The target was a bacterial restriction endonuclease type IV Mrr domain-containing protein.

Target sequence: MEKNDFTEKMRQWLESFFKRKLASTHTVLEVLAPTSSLAKLNNEHIKGLQNYSSWDFKPDVFGIIQDKTTKHKEVVLLNRSTSALSLKEIGEINCYARLTKSTLVFLASTRGLSSEVNILLLDDDIRKRILQLNGGGEITIFAWDEKSDSINQNSIVPFNKKDFLLN

Starting binder sequence: GKVPVVESDSVEELIEIAKKVGAYKIEIYQPGDDDEFFVYLLDENGKIIAAVIMPQELEEEVEKLQ

Predicted structure:
């Protein structure tokens, strides 16, 4: 799958995921594949976020959701790859997540997480150090199965995110 | 904590390992078309307590054990 096609597929998946999992508790303000760094996008919802002008980076997919009760706005990030995911991809998106204070963050690949990193992340202490986000969540990693045009249900890391992601 | 990882080409050995560690359930990890896949051995709380790396040829047989 070409990279731009996969980016759009992941944007569509994230929008659908929000409707399925979050619509009762959150309003979806934005789901887009940014064409420039977030600091330079002329988007009213991004400009309403604190510190957006320092976000000189471009995630593959960007979302903004707002809690219906507290009115708190949260940034959601998704990066995608057509290669096996390594510590490089994890570190990059975790850096973005720290700047945006995101607690919902995805890494998607057509090849999934590399076997070496998967073995490393079986250790709970190492996994938490590497995947943990501010607020106590973890980066959710999955493979996209191009044949079925869906998440590979046997590819989800951390393993305990399988139900959250699929149901 | 560190999770033991063992390579095996035997479903009988997989079953013996599962008994030895007290596994409640197994699950498969296979993100793509590799020549090997992982079998996760889970406790009653769904925590991975061991993993077995197996050749792809055994995937269908292992899937029947779930």
């Amino acid at each position: 799958m070409e990279k731009n096609d996969f980016t759009e597929k992941m944007r569509q998946w994230l929008e659908s995921f929000f409707k399925r999992k979050l619509a009762s508790t959150h309003t979806v303000l934005e789901v887009l594949a940014p064409t420039s760094s977030l600091a330079k996008l002329n988007n009213e919802h991004i400009k309403g976020l604190q510190n957006y002008s320092s976000w000189d980076f471009k995630p593959d997919v960007f979302g903004i959701i707002q809690d219906k009760t507290t009115k708190h706005k949260e940034v959601v990030l998704l990066n995608r790859s057509t290669s096996a995911l390594s510590l490089k991809e994890i570190g990059e998106i975790n850096c973005y997540a720290r700047l945006t204070k995101s607690t919902l963050v995805f890494l998607a690949s057509t090849r999934g997480l590399s076997s070496e990193v998967n073995i490393l992340l079986l250790d709970d202490d190492i996994r938490k150090r590497i995947l943990q986000l501010n607020g106590g969540g973890e980066i959710t990693i999955f493979a996209w199965d191009e044949k079925s045009d869906s998440i590979n249900q046997n590819s989800i890391v951390p393993f305990n995110k399988k139900d959250f992601l699929l149901n | 904590g560190k999770v033991p990882v063992v390579e095996s080409d035997s479903v009988e050995e997989l079953i013996e390992i599962a008994k030895k560690v007290g596994a409640y359930k197994i699950e498969i990890y296979q993100p793509g078309d590799d020549d090997e896949f992982f079998v996760y051995l889970l406790d009653e709380n769904g925590k991975i307590i061991a993993a077995v790396i197996m050749p792809q040829e055994l995937e269908e047989e292992v899937e029947k054990l779930q």

All structures, and every verdict on whether a swap strengthened or weakened binding, were computed rather than measured.

The first variant changed binder tyrosine 29 to proline and lysine 47 to arginine. Tyr29, on strand 2, lay against target Asn118, Ser155 and Val157, while loop residue Lys47 grazed target Asp124. The pair ranked far worse than the starting design, which remained the baseline. No reliable binding pose emerged, possibly because proline distorted the strand.

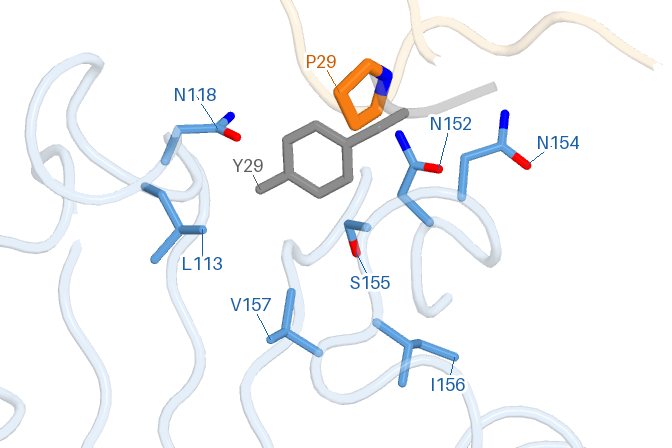
Tyrosine 29 to proline near target Asn118, Ser155 and Val157, with the old side chain gray, the new one orange and target residues blue. The close-ups each come from a single predicted structure, whose polar contacts are dashed; the discussion ignores those that don't recur across predictions.

Tyrosine 29 to isoleucine was next paired with tyrosine 40 to asparagine. On binder strand 3, Tyr40 hydrogen-bonded to target Asn118 and contacted Leu122 and Phe159. The calculation strongly disfavored this variant and could not place it reliably. Losing both rings probably removed too much contact surface.

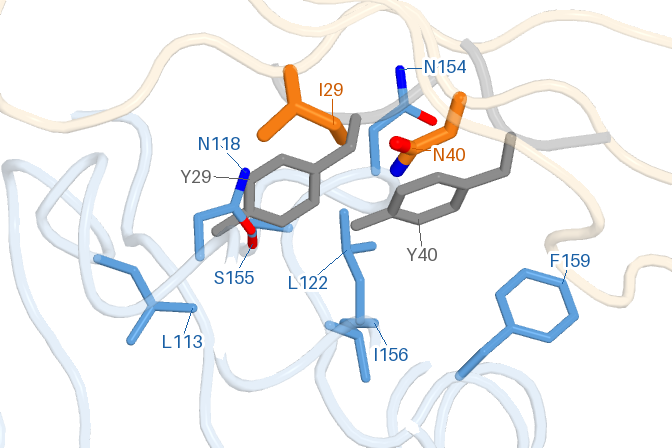
Tyrosine 29 to isoleucine and tyrosine 40 to asparagine, near target Asn118, Leu122 and Phe159.

Another variant combined tyrosine 40 to lysine with glutamate 27 to aspartate. Glu27, on strand 2, touched target Phe159 and formed a salt bridge with target Lys162. These swaps were predicted to be highly deleterious. The pose became uncertain, perhaps because lysine brought charge to a nonpolar patch.

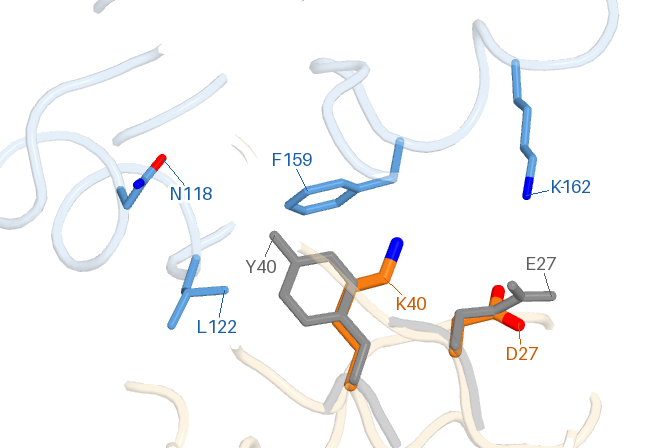
Tyrosine 40 to lysine and glutamate 27 to aspartate, near target Phe159 and Lys162.

Lysine 2 to tyrosine, isoleucine 28 to glutamine and proline 31 to tyrosine came together. The backbones of loop residues Lys2 and Pro31 hydrogen-bonded to target Asp123 and Asn152, respectively, and Ile28 brushed target Asn154. The variant underperformed in silico. Without a dependable pose, no single swap could be blamed.

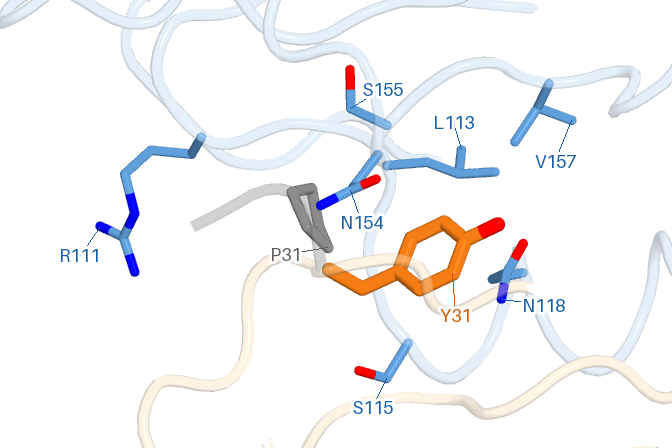
Proline 31 to tyrosine, overlaid on the baseline pose near target Leu113, Ser115 and Asn154.

Lysine 2 to arginine accompanied glutamine 30 to glutamate. In the loop after strand 2, the Gln30 backbone hydrogen-bonded to target Asn152 and Asn154. The combination was predicted to diminish binding sharply. No clear pose resulted, and the earlier contacts, all through the binder backbone, did not explain why.

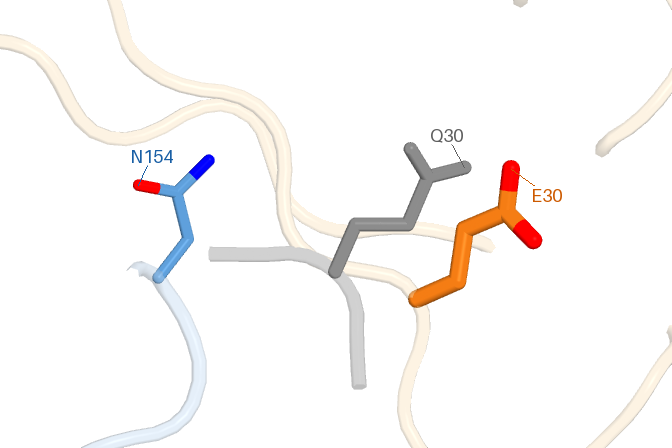
Glutamine 30 to glutamate beside target Asn154.

Lysine 2 to methionine was tested with isoleucine 53 to glutamate, on strand 4, where Ile53 lightly touched target Ile119. This variant ranked far worse, with no trustworthy pose. A carboxylate beside that hydrophobic target residue may have been costly.

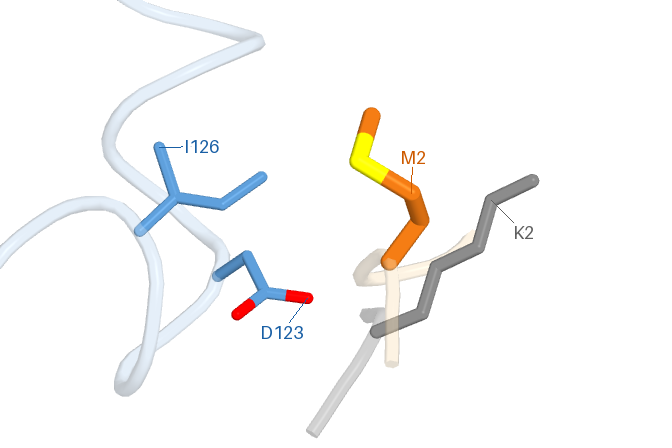
Lysine 2 to methionine near target Asp123 and Ile126.

Glutamate 27 to asparagine and tyrosine 29 to arginine altered the strand facing target Ser155, Val157, Phe159 and Lys162. The result was strongly disfavored by the calculation. Its placement was unresolved, and the long, charged arginine may have fitted poorly where the ring had been.

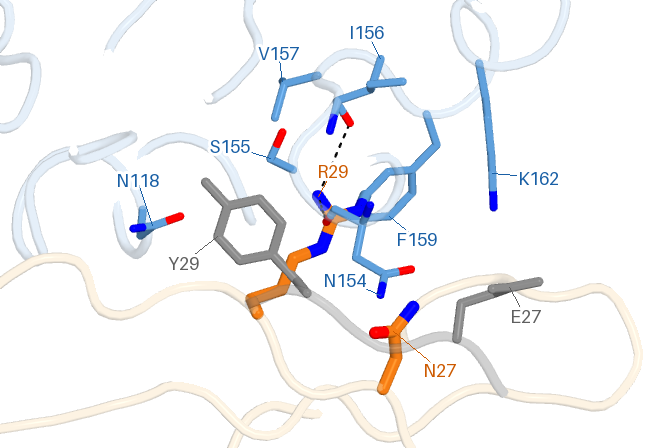
Tyrosine 29 to arginine and glutamate 27 to asparagine, near target Val157, Phe159 and Lys162.

The next variant carried isoleucine 28 to phenylalanine, proline 31 to tyrosine and tyrosine 40 to aspartate. The old residues had met target Asn154, Asn152 and the patch around Phe159, respectively. It underperformed badly in silico and lacked a credible pose. Like asparagine and lysine, aspartate probably could not replace the nonpolar face of binder Tyr40.

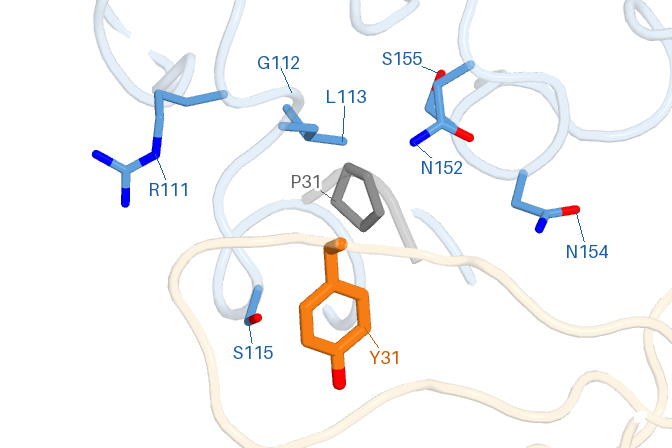
Proline 31 to tyrosine, superimposed on the baseline pose near target Arg111, Leu113 and Asn152.

Tyrosine 29 to arginine was then combined with isoleucine 53 to arginine, replacing neighbors of target Val157 and Ile119. A large loss of binding was predicted. No pose could be trusted, plausibly because both swaps put charge near hydrophobic side chains.

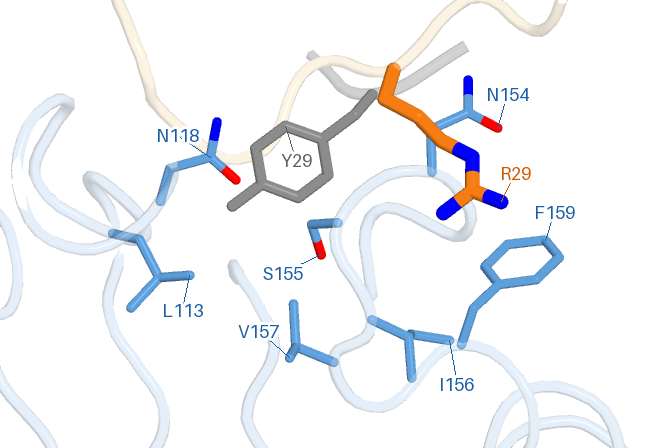
Tyrosine 29 to arginine near target Asn118, Ser155 and Val157.

Tyrosine 29 to alanine, glutamine 30 to arginine and alanine 51 to arginine followed. Tyr29 and Gln30 had engaged the target loop around Ser155, while Ala51, on strand 4, just reached target Leu122. The variant ranked far worse and could not be positioned reliably. Alanine may have left a gap, and binder Arg51 may have crowded the leucine.

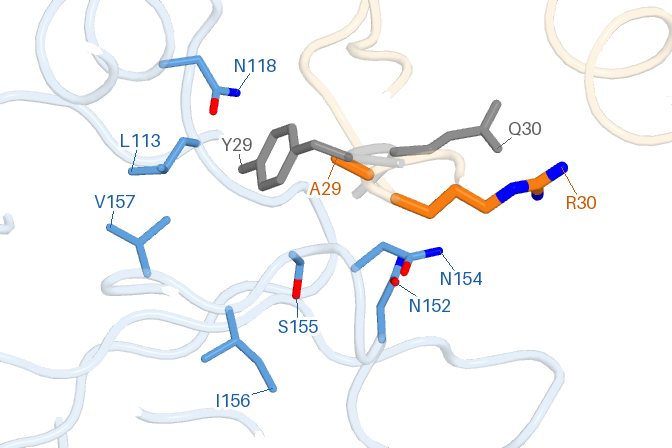
Tyrosine 29 to alanine and glutamine 30 to arginine, near target Asn152, Asn154 and Ser155.

Tyrosine 29 to glutamate was paired with phenylalanine 38 to tyrosine. Phe38, on strand 3, rested against Ser115 and Ile119 of a target helix. The swaps were predicted to be severely deleterious. The pose was indeterminate, although partly burying a charge at position 29 was a plausible cause.

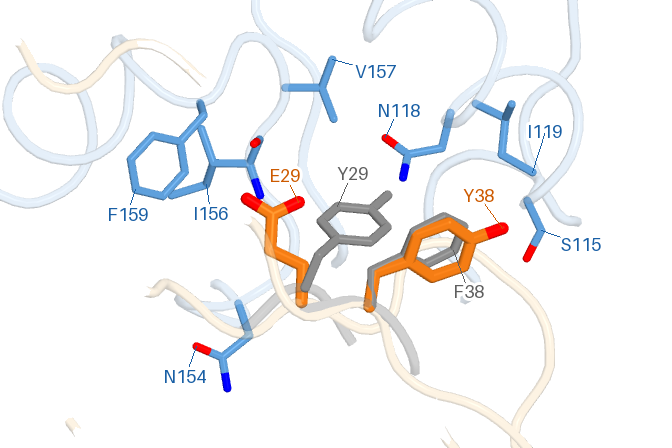
Tyrosine 29 to glutamate and phenylalanine 38 to tyrosine, overlaid on the baseline pose near target Ser115, Ile119 and Val157.

Tyrosine 29 to glutamine and alanine 51 to leucine again changed the residues touching target Ser155 and Leu122. This variant outperformed the baseline in silico and replaced it. Gln29 kept the contact with target Ser155 and hydrogen-bonded to the backbone of target Ile156, while Leu51 settled against target Leu122. Binder Phe38 gained target Asn118, whereas Tyr40 lost target Leu122 and Ile48 lost target Phe159. The neutral amide's bond, fuller hydrophobic packing or both could have produced the gain.

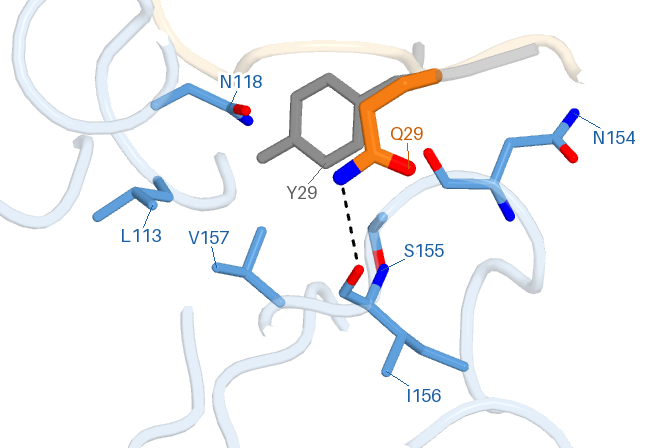
Tyrosine 29 to glutamine near target Ser155 and Ile156.

On this baseline, glutamate 27 to histidine was combined with glutamine 30 to glutamate. Glu27 still met target Phe159 and Lys162, and Gln30 bonded backbone to backbone with target Asn154. The calculation favored the pair, and both were kept. His27 touched the same partners without the salt bridge. Glu30 retained the backbone bond, leaned on target Asn154 and hydrogen-bonded to target Asn152. Binder Asp34 gained a salt bridge with target Arg111, while Tyr40 lost its bond to target Asn118. The added loop contacts may have outweighed the losses, though Glu30 had fared poorly alongside Arg2, suggesting that context mattered.

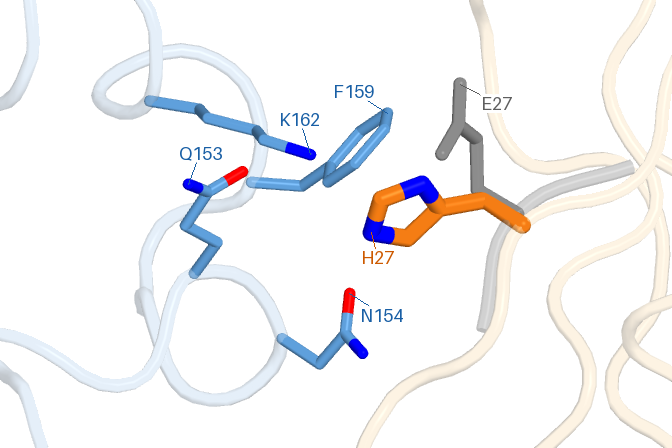
Glutamate 27 to histidine near target Phe159 and Lys162.

Glutamine 29 to arginine and leucine 42 to asparagine replaced the amide bonded to target Ile156 and a strand 3 residue touching target Phe159. They were predicted to diminish binding greatly, leaving no dependable pose. Arginine again seemed ill suited there, and asparagine probably covered the target ring poorly.

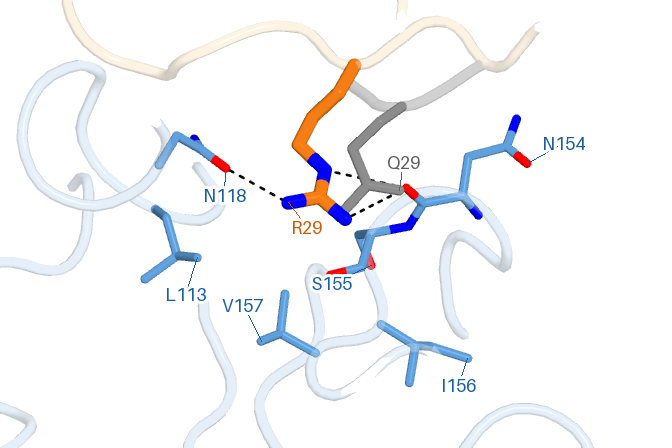
Glutamine 29 to arginine near target Ser155, Ile156 and Val157.

Two loop swaps followed, glycine 32 to alanine and glycine 46 to aspartate. The Gly32 backbone hydrogen-bonded to target Arg111 and Leu113, and Gly46 skimmed target Phe159. Predicted to be beneficial, the pair entered the baseline. Ala32 kept the backbone bond to target Leu113 and nestled against target Ala84, Arg111 and Gly112, although binder Asp33 lost its bond to the backbone of target Ser115. Asp46 remained peripheral. The added methyl may have filled space or stiffened the loop, but its effect was not isolated.

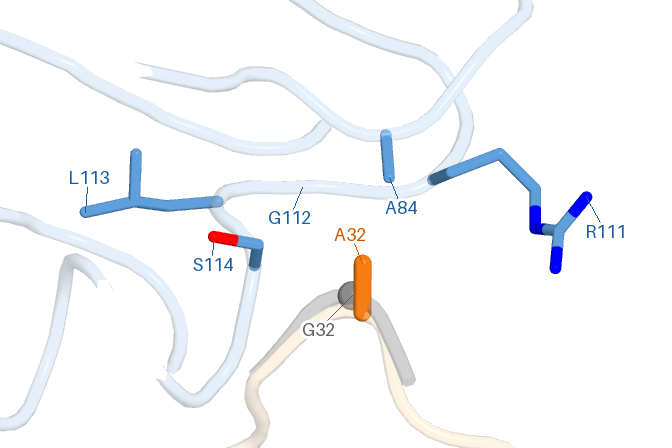
Glycine 32 to alanine near target Ala84, Arg111 and Leu113.

Proline 31 to valine was tried with isoleucine 49 to leucine. Pro31 now touched target Ser115, while Ile49, on strand 4, had no persistent target contact. The variant ranked worse and was dropped. Val31 reached target Ser115 and Asn118, but His27 lost target Lys162, and Asp33 lost a hydrogen bond to target Ser115. These shifts did not clearly explain the decline.

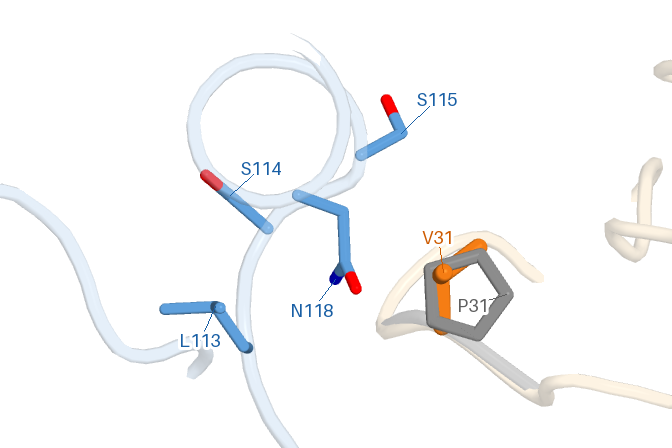
Proline 31 to valine near target Ser115 and Asn118.

Glutamine 29 to glutamate and glutamate 30 to arginine changed residues bonded to target Ile156, Asn152 and Asn154. The calculation heavily disfavored them and gave no convincing pose. Unlike glutamine, charged glutamate cannot donate a side-chain hydrogen bond to a backbone carbonyl, which may have contributed.

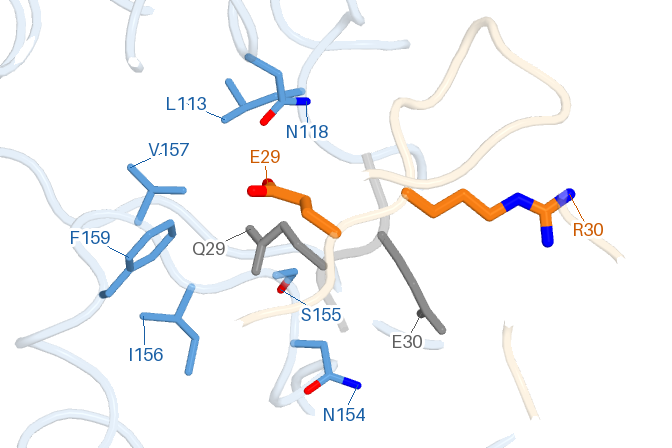
Glutamine 29 to glutamate and glutamate 30 to arginine, near target Asn154 and Ile156.

Proline 31 to valine reappeared with phenylalanine 38 to histidine and glutamate 59 to phenylalanine. Pro31 touched target Ser115, Phe38 covered target Ser115, Asn118 and Ile119, and Glu59, on helix 2, made no lasting target contact. The swaps were predicted to boost binding and were retained. His38 preserved the ring's contacts and added hydrogen bonds to target Ser115 and Asn118, both of which Val31 touched. Binder Glu36 also bonded to target Ser115, and Phe59 stayed off the interface. Binder His27 and Asp33 lost the same contacts as in the earlier Val31 variant, so the new hydrogen bonds may have made the difference, although indirect effects of positions 49 and 59 could not be excluded.

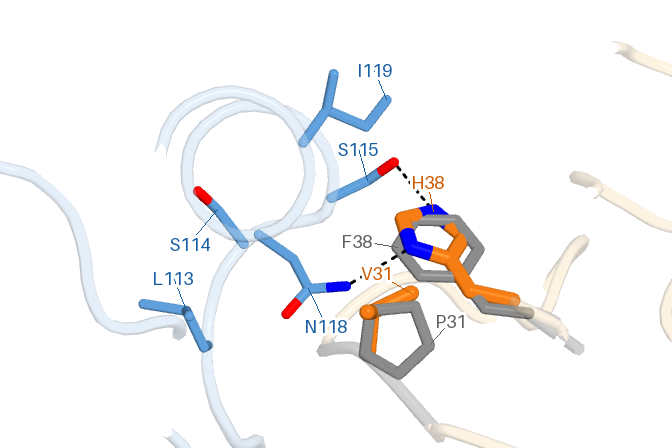
Phenylalanine 38 to histidine and proline 31 to valine, near target Ser115, Asn118 and Ile119.

This variant was the best overall, ranking far better than the start, with a confidently predicted interface.

Final binder sequence: GKVPVVESDSVEELIEIAKKVGAYKIHIQEVADDDEFHVYLLDENDKIIALVIMPQELFEEVEKLQ

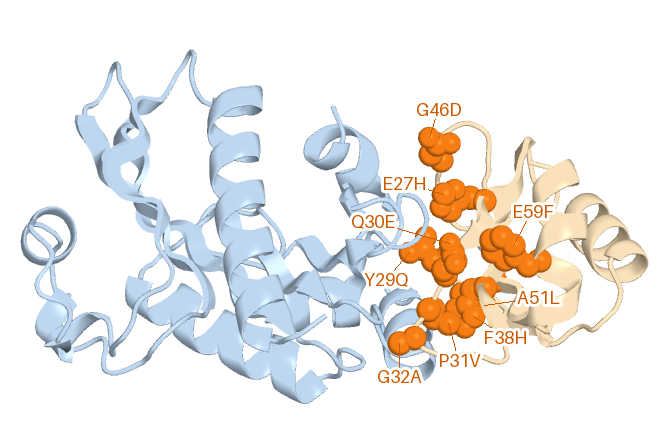
The whole final complex, with the target pale blue, the binder pale orange and side chains that differ from the start as orange spheres.

Although no swap was tested alone, the predictions favored a binder that engaged several neighboring surfaces. Along the target loop from Asn152 to Ile156, they favored a neutral amide at binder position 29 and a hydrogen-bonding glutamate at 30. Near target Arg111, they favored a small alanine at 32, with an acidic residue at 34. Target Ser115, Asn118 and Ile119 were best matched by a ring able to hydrogen-bond at 38, accompanied by binder Val31 and Glu36. Target Leu122 and Phe159 were best covered by aliphatic side chains at binder positions 3, 42, 48 and 51 and rings at 27 and 40. The calculations argued against combinations that put proline, alanine, isoleucine or a charge at 29, arginine at 30, a polar nonaromatic residue at 40 or 42, or a charge at 51 or 53.